# Nanobody substitutions against a bacterial DUSAM domain-containing protein

The target is a bacterial DUSAM domain-containing protein, or possibly one domain of it: MNEQHDWDKVREWEKRLDQDQVLAPDVTDLIRRVARDVAIPEEEAQRAVGTPIAATMLLREMSRRIREGSRRLMRAISEANRRKEAGDAAGARKILEEVLAAEIVPLYRQHVEAELSYLE

The starting nanobody, numbered sequentially along its chain: DVQLVESGGGLVQAGGSLRLSCAASGFTFSHYLMYWGRQAPGKGREWVSGILTPGGTTAYASSVKGRFTISRDNAKNTLYLQMNNLKPEDTALYYCARRPISGSSMSRSAYDHWGQGTQVTVSS

Structure prediction before any mutation:
């Protein structure tokens, strides 16, 4: 119930991993779960957990997608809200549509789609 | 049953501080984008600040940036808003809200879920 979210675990593990460290099974399981969440193909994740160097590189990429995607999403929501409050609903929609066109992480896409639905 | 209960409001002099809390229940708190909004008398609702979990990224309306800090404690299912250097124009009913997520088993929720709000009144 109060367990830390998998994506928060990835960010913490990415900070701590040494490229030479042997990864415990729970860390490799975490990597495989999160790879699906951030649109990394399963076969790519499976190869990456086979060596510490590849696993570390994958953790860094997953952390990057999570971090950069959340920043893009929240910036877009803030700017879209500002434009809506100024009476520029069309500008708000365009901002959100531009994010949706480029975002690949399913959760972030779902948030943008919800924000777009509320402009109608 | 989604429930959001705000507390911590009150009367405060300009320049003062307040910390608002929002106790959440009835959903998996850690999975949702949560935000604070406010509604001043005779005005529409204004988005104040949001925090995205996972990822922990925050965003603020320009009117409160640098003065307000949003945070969450997922273990306690609680959202917070630390408000510093309060101004009379910050006077409003403050409410916390959960953004729905589209395209999942939760499919298009018809509306945000809001709490009843907590009143903040800033005297000059």
């Amino acid at each position: 119930m109060n367990e830390q979210h998998d994506w928060d675990k990835v960010r913490e593990w990415e900070k701590r991993l040494d490229q030479d460290q042997v990864l415990a099974p729970d860390v490799t399981d975490l990597i495989r779960r999160v790879a699906r969440d951030v649109a990394i193909p399963e076969e790519e994740a499976q190869r990456a957990v086979g060596t510490p160097i590849a696993a570390t590189m994958l953790l860094r990429e997953m952390s990057r997608r999570i971090r950069e995607g959340s920043r893009r999403l929240m910036r877009a929501i803030s700017e879209a809200n500002r434009r809506k409050e100024a009476g520029d609903a069309a500008g708000a929609r365009k901002i959100l549509e531009e994010v949706l066109a480029a975002e690949i992480v399913p959760l972030y896409r779902q948030h943008v789609e919800a924000e777009l639905s509320y402009l109608e | 049953d989604v429930q959001l209960v705000e507390s911590g409001g009150g009367l405060v002099q300009a320049g003062g501080s307040l910390r608002l809390s929002c106790a959440a229940s009835g959903f998996t708190f850690s999975h949702y984008l949560m935000y604070w909004g406010r509604q001043a008398p005779g005005k529409g609702r204004e988005w104040v600040s949001g925090i995205l979990t996972p990822g922990g990224t925050t965003a603020y309306a320009s009117s409160v940036k640098g003065r307000f800090t949003i945070s969450r404690d997922n273990a306690k299912n609680t959202l917070y808003l630390q408000m510093n250097n309060l101004k009379p124009e910050d006077t409003a009913l403050y409410y916390c809200a959960r953004r729905p997520i589209s395209g999942s088993s939760m499919s298009r929720s018809a509306y945000d879920h809001w709490g009843q709000g907590t009143q903040v009144t800033v005297s000059s």

All structures and outcomes here are computed predictions, and none has been confirmed by experiment.

## The CDR2 and CDR3 loops

The first mutant combines P54T in the nanobody's CDR2 with G103F in CDR3. The starting design, our parent sequence, cannot be placed reliably on the target, so neither old residue has assignable contacts. Predicted binding is weaker, and both substitutions are dropped. The mutant's placement is also uncertain, leaving no structural grounds to blame either one.

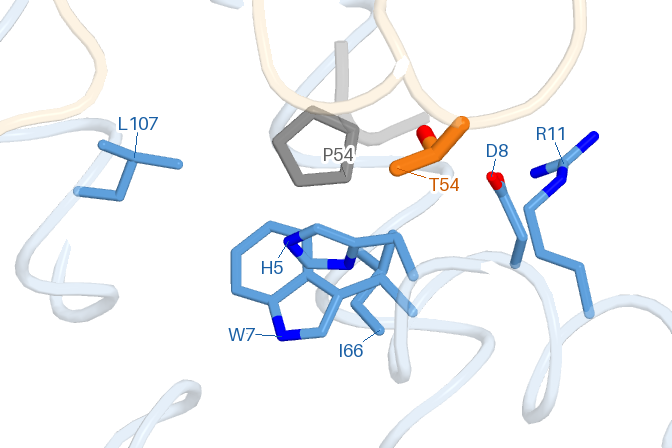
P54T, with the old side chain gray, the new one orange, and target residues including H5, W7 and R11 blue. Here and below, any dashes link polar atoms that lie close in one sampled model; the text counts only contacts that most of the models share.

S102D puts a carboxylate in CDR3, replacing a serine whose partners are likewise undefined. The modelled interaction is essentially unchanged, so serine stays. The aspartate finds no lasting partner on the target, which may be why it adds nothing.

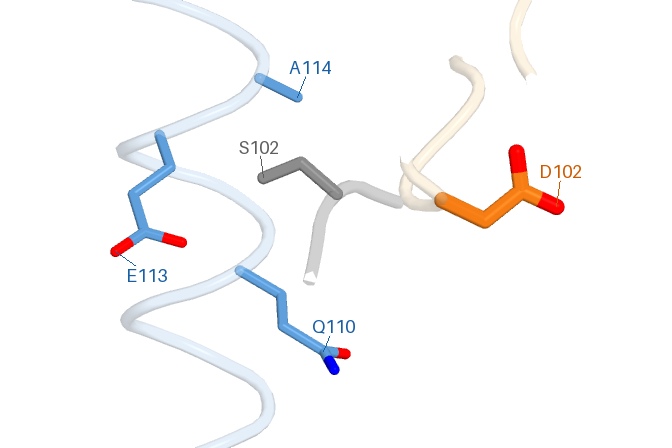
S102D beside target Q110, E113 and A114.

Pairing P54T with P100D removes a proline from each of CDR2 and CDR3, neither with known contacts in the parent sequence. The pair is predicted to weaken binding and is set aside. Losing prolines can loosen loops, but with no trustworthy complex for this mutant, that is conjecture.

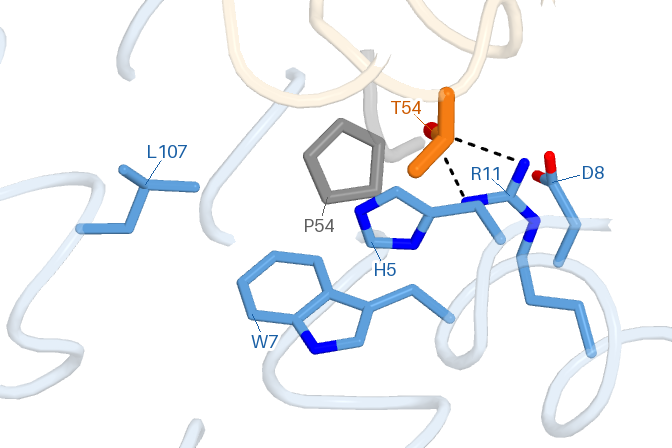
P54T with target H5, W7, D8, R11 and L107.

Next, L52N makes a CDR2 leucine polar while S104Y adds a ring to CDR3, again with no earlier contacts to compare. Predicted binding stays about level, and neither is kept. Binder N52 hydrogen-bonds to target S70 and lies against S70 and M74, a helical turn apart, while binder Y104 makes no consistent contact. The substitutions could each be neutral, or could offset one another.

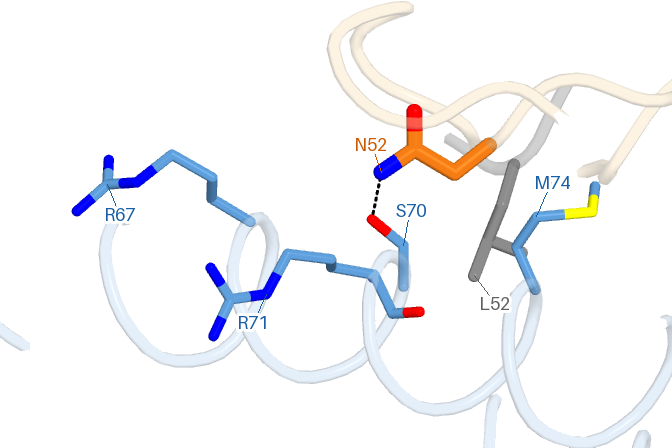
L52N near target S70 and M74, with the old binder superposed on the new pose.

S104D gives that same CDR3 serine, still without defined partners, a negative charge. Predicted binding is much stronger, and this mutant becomes the parent sequence. Direct contacts do not explain it, because D104 has no persistent hold on the target. An effect on loop conformation or longer-range electrostatics is plausible. The nanobody now sits in a position defined well enough to read its contacts.

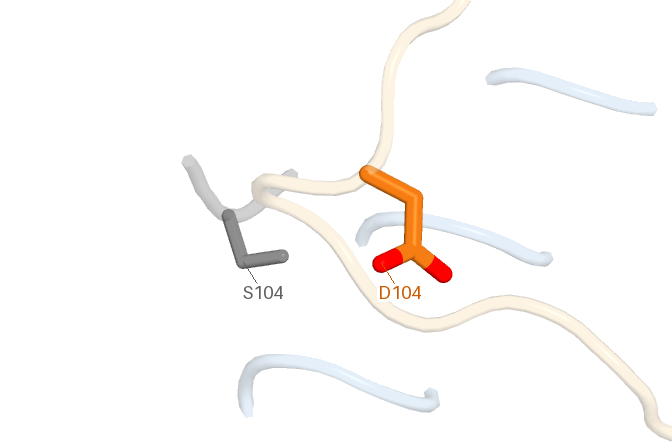
S104D, with the old binder superposed on the new pose and no target residue near enough to draw.

## The target helices bearing S70 and E115

R99Y replaces a CDR3 arginine that forms a salt bridge with target E115. The modelled interaction gets much weaker, and arginine is retained. The mutant no longer docks convincingly. Tyrosine offers bulk and a hydroxyl but no positive charge, which suggests that the ion pair helps anchor the loop.

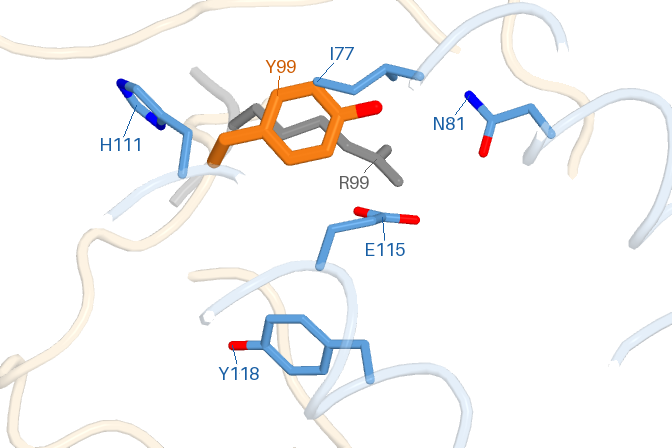
R99Y among target N81, H111, E115 and Y118.

In CDR2, L52D puts an acid where leucine nestles among target S70, L73, Y108 and H111, bridging the helices. Predicted binding is weaker, so the parent sequence stands. D52 hydrogen-bonds to target S70 and rests against S70 and M74, and the nanobody shifts. Binder H31 now reaches target H5, and binder L33 meets target L73 and H111, but binder P54 leaves target W7 and binder T57 lets go of target S70. The new contacts apparently fail to repay the lost packing and the cost of bringing a charge into the interface.

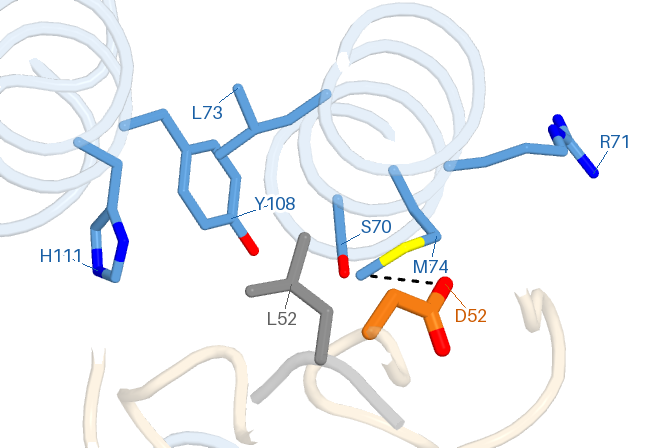
L52D amid target S70, L73, M74, Y108 and H111.

I101N swaps a branched hydrocarbon for an amide where CDR3 leans on target Q110 and H111. This is predicted to weaken binding greatly, and isoleucine stays. The asparagine only grazes target L107 and Q110. Some packing appears elsewhere, including binder W47 on target S78, but hydrogen bonds disappear between the binder's H31 backbone and target H111, binder T57 and the target's R71 backbone, and binder N74 and target D8. The isoleucine's nonpolar bulk probably helps seat the whole binding face.

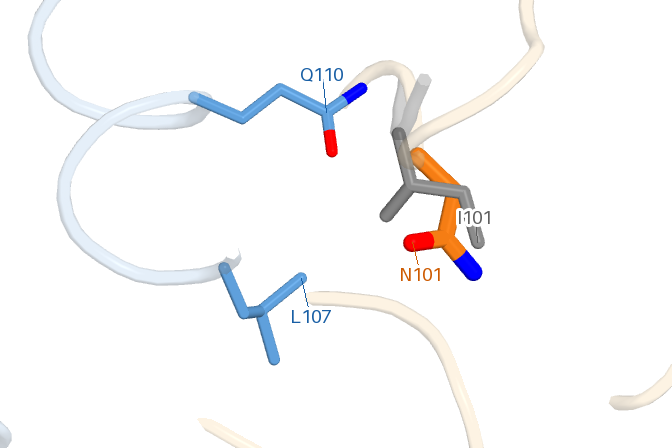
I101N near target L107 and Q110, with the old binder superposed on the new pose.

R99M puts a long, flexible, neutral side chain in place of the arginine paired with target E115. Predicted binding is far weaker, and the substitution is discarded. As with tyrosine, no dependable binding orientation emerges. Since neither a ring nor a flexible chain stands in for arginine, its charged tip is probably what matters.

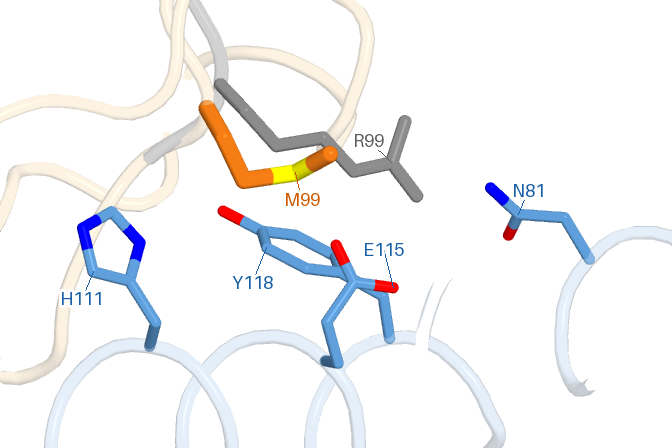
R99M with target N81, H111, E115 and Y118.

## From the target's N-terminal segment to Y118

The next mutant carries P54T and Y111T. In the parent sequence, binder P54 sits against target H5 and W7, while binder Y111 in CDR3 contacts target Y118. Together the substitutions make the modelled interaction much weaker, and neither is carried forward. The complex is too uncertain to assign new contacts. Losing the packing between the tyrosines is a reasonable suspect, though Y111T is never tested alone.

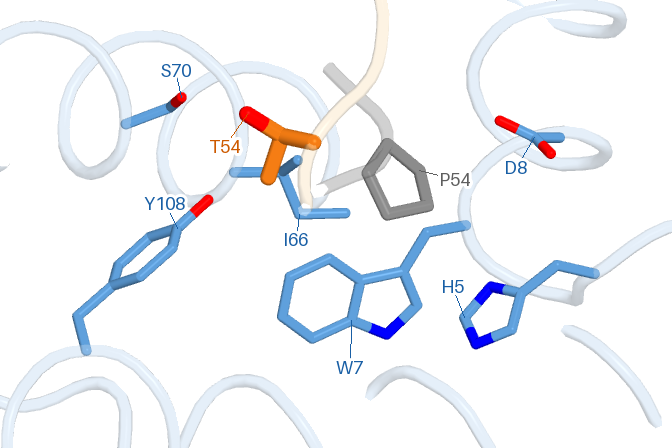
P54T near target H5, W7 and D8, with the mutant superposed on the earlier design's pose.

L33Y enlarges a CDR1 leucine that touches target M74 and I77. There is little change in predicted binding, and leucine remains. Tyrosine touches the same residues, so this hydrophobic patch seems to accommodate a ring without rewarding it.

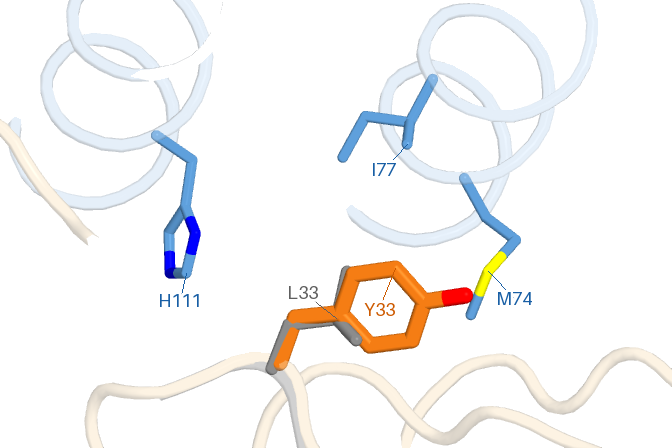
L33Y beside target M74, I77 and H111.

S102F alters a CDR3 serine that now lies against target Q110 and E113. Its backbone and hydroxyl both hydrogen-bond to the Q110 backbone, and it also bonds to E113. With phenylalanine, predicted binding is weaker, so serine is kept. The packing and the bond between backbones survive, but the other hydrogen bonds go, a likely reason for the loss. The earlier neutral result for S102D came in a sequence where this network was not established.

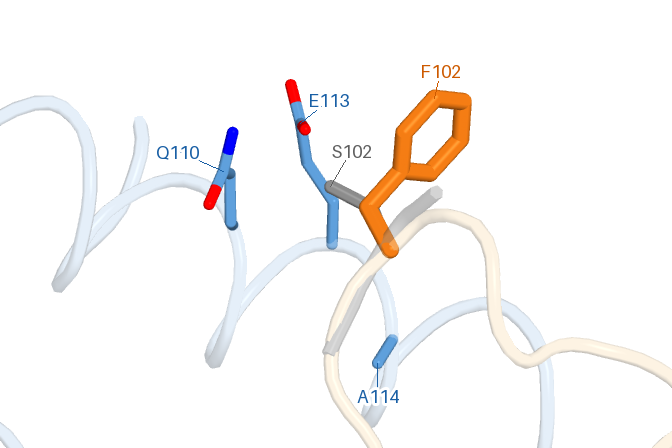
S102F against target Q110, E113 and A114.

## CDR1 and CDR2 around target M74 and R11

L52D now comes with A59V, both in CDR2. The leucine contacts target S70, L73, Y108 and H111, and the alanine touches target M74. The modelled interaction gets stronger, and both substitutions join S104D in the parent sequence. D52 again hydrogen-bonds to target S70 and meets M74, and the nanobody shifts with the same gains and losses elsewhere as for L52D alone. Because that single mutant is predicted to bind more weakly, valine makes the difference here, perhaps by covering target M74 more fully than alanine can. Whether A59V would help without D52 is untested.

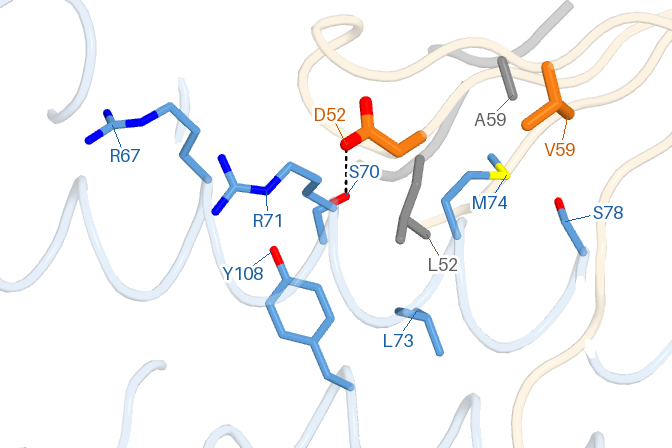
L52D and A59V along target S70, L73, M74 and S78.

L33R brings a positive charge to the CDR1 leucine, which in the shifted complex lies against target L73, M74 and H111. Predicted binding becomes much weaker, and leucine stays. The arginine does form a salt bridge with target E115 and a hydrogen bond to H111, and binder P54 gains contacts with target R11 and I66. However, position 33 loses target L73, binder T53 loses its hydrogen bonds to target S70, and binder I101 parts from target L107. A site that accepts leucine, and earlier tyrosine, probably pays more to house a charge than the salt bridge returns.

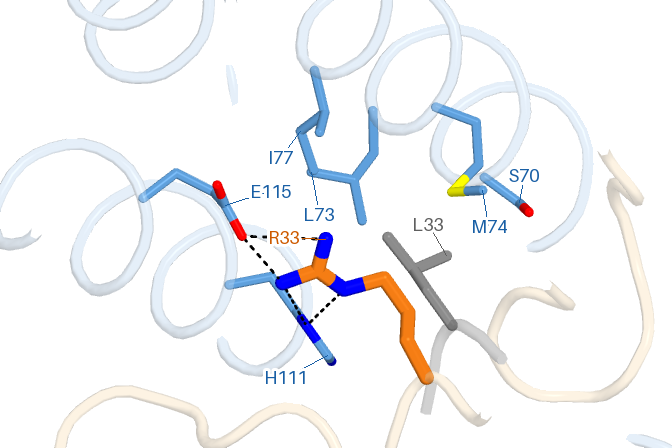
L33R among target L73, M74, H111 and E115.

P54T on its own replaces the CDR2 proline, which now rests on target R11 and S70. The substitution is predicted to strengthen binding and enters the parent sequence. Threonine keeps the contact with target R11, and binder S30 gains a hydrogen bond to target D8, although binder I101 loses touch with target L107. A less constrained backbone may let the neighbouring loops settle better. The earlier mutants containing P54T each had another substitution and a different parent sequence, so either difference could account for their weaker predicted binding.

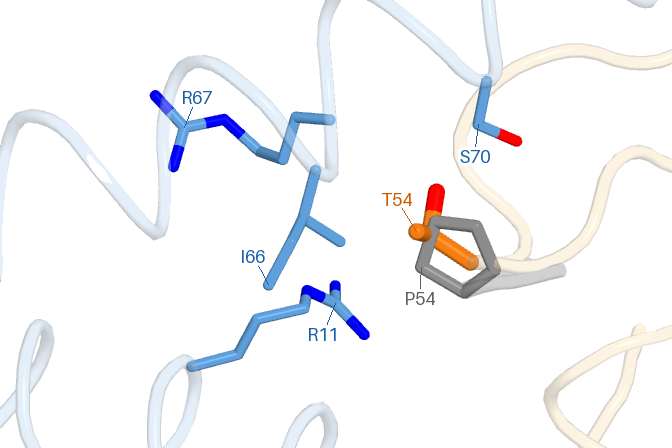
P54T beside target R11, I66, R67 and S70.

## The whole interface

The best design overall carries L52D, P54T, A59V and S104D, with a confidently modelled interface and far stronger predicted binding than the start: DVQLVESGGGLVQAGGSLRLSCAASGFTFSHYLMYWGRQAPGKGREWVSGIDTTGGTTVYASSVKGRFTISRDNAKNTLYLQMNNLKPEDTALYYCARRPISGDSMSRSAYDHWGQGTQVTVSS

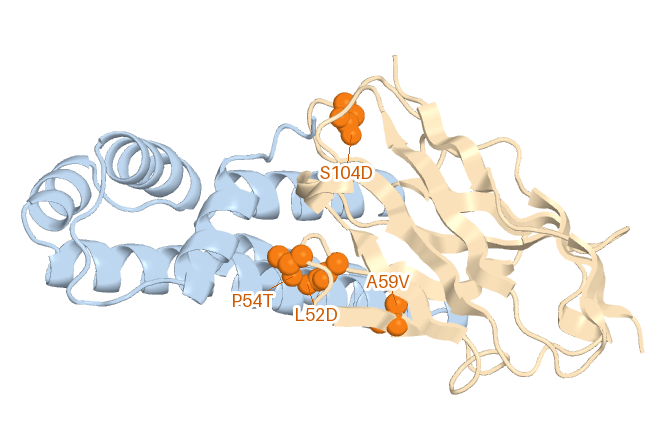
The final complex, with the target pale blue, the binder pale orange, and side chains that differ from the start as orange spheres.

Along the target helix running from L107 to Y118, the predictions favor a CDR3 with arginine at 99 to pair with target E115, a hydrophobic side chain at 101 against target Q110 and H111, and a small hydroxyl at 102 to bond with target Q110 and E113. Binder P100, S109 and A110 also meet target Y118. Aspartate at binder position 104 is strongly favored, although it has no steady partner.

Around target S70, L73 and M74, the predictions favor an uncharged, largely hydrophobic residue at binder position 33 and valine at 59. Binder D52 and T53 supply hydrogen bonds to target S70, but that aspartate is favored only alongside V59. In this setting threonine at binder position 54 suits target R11, while binder S30 and N74 bond to target D8.

The predictions argue against removing the binder's charge at 99, making 101 polar, replacing the hydroxyl at 102 with a bulky ring, or putting arginine into the hydrophobic site at 33, even when it gains a salt bridge there.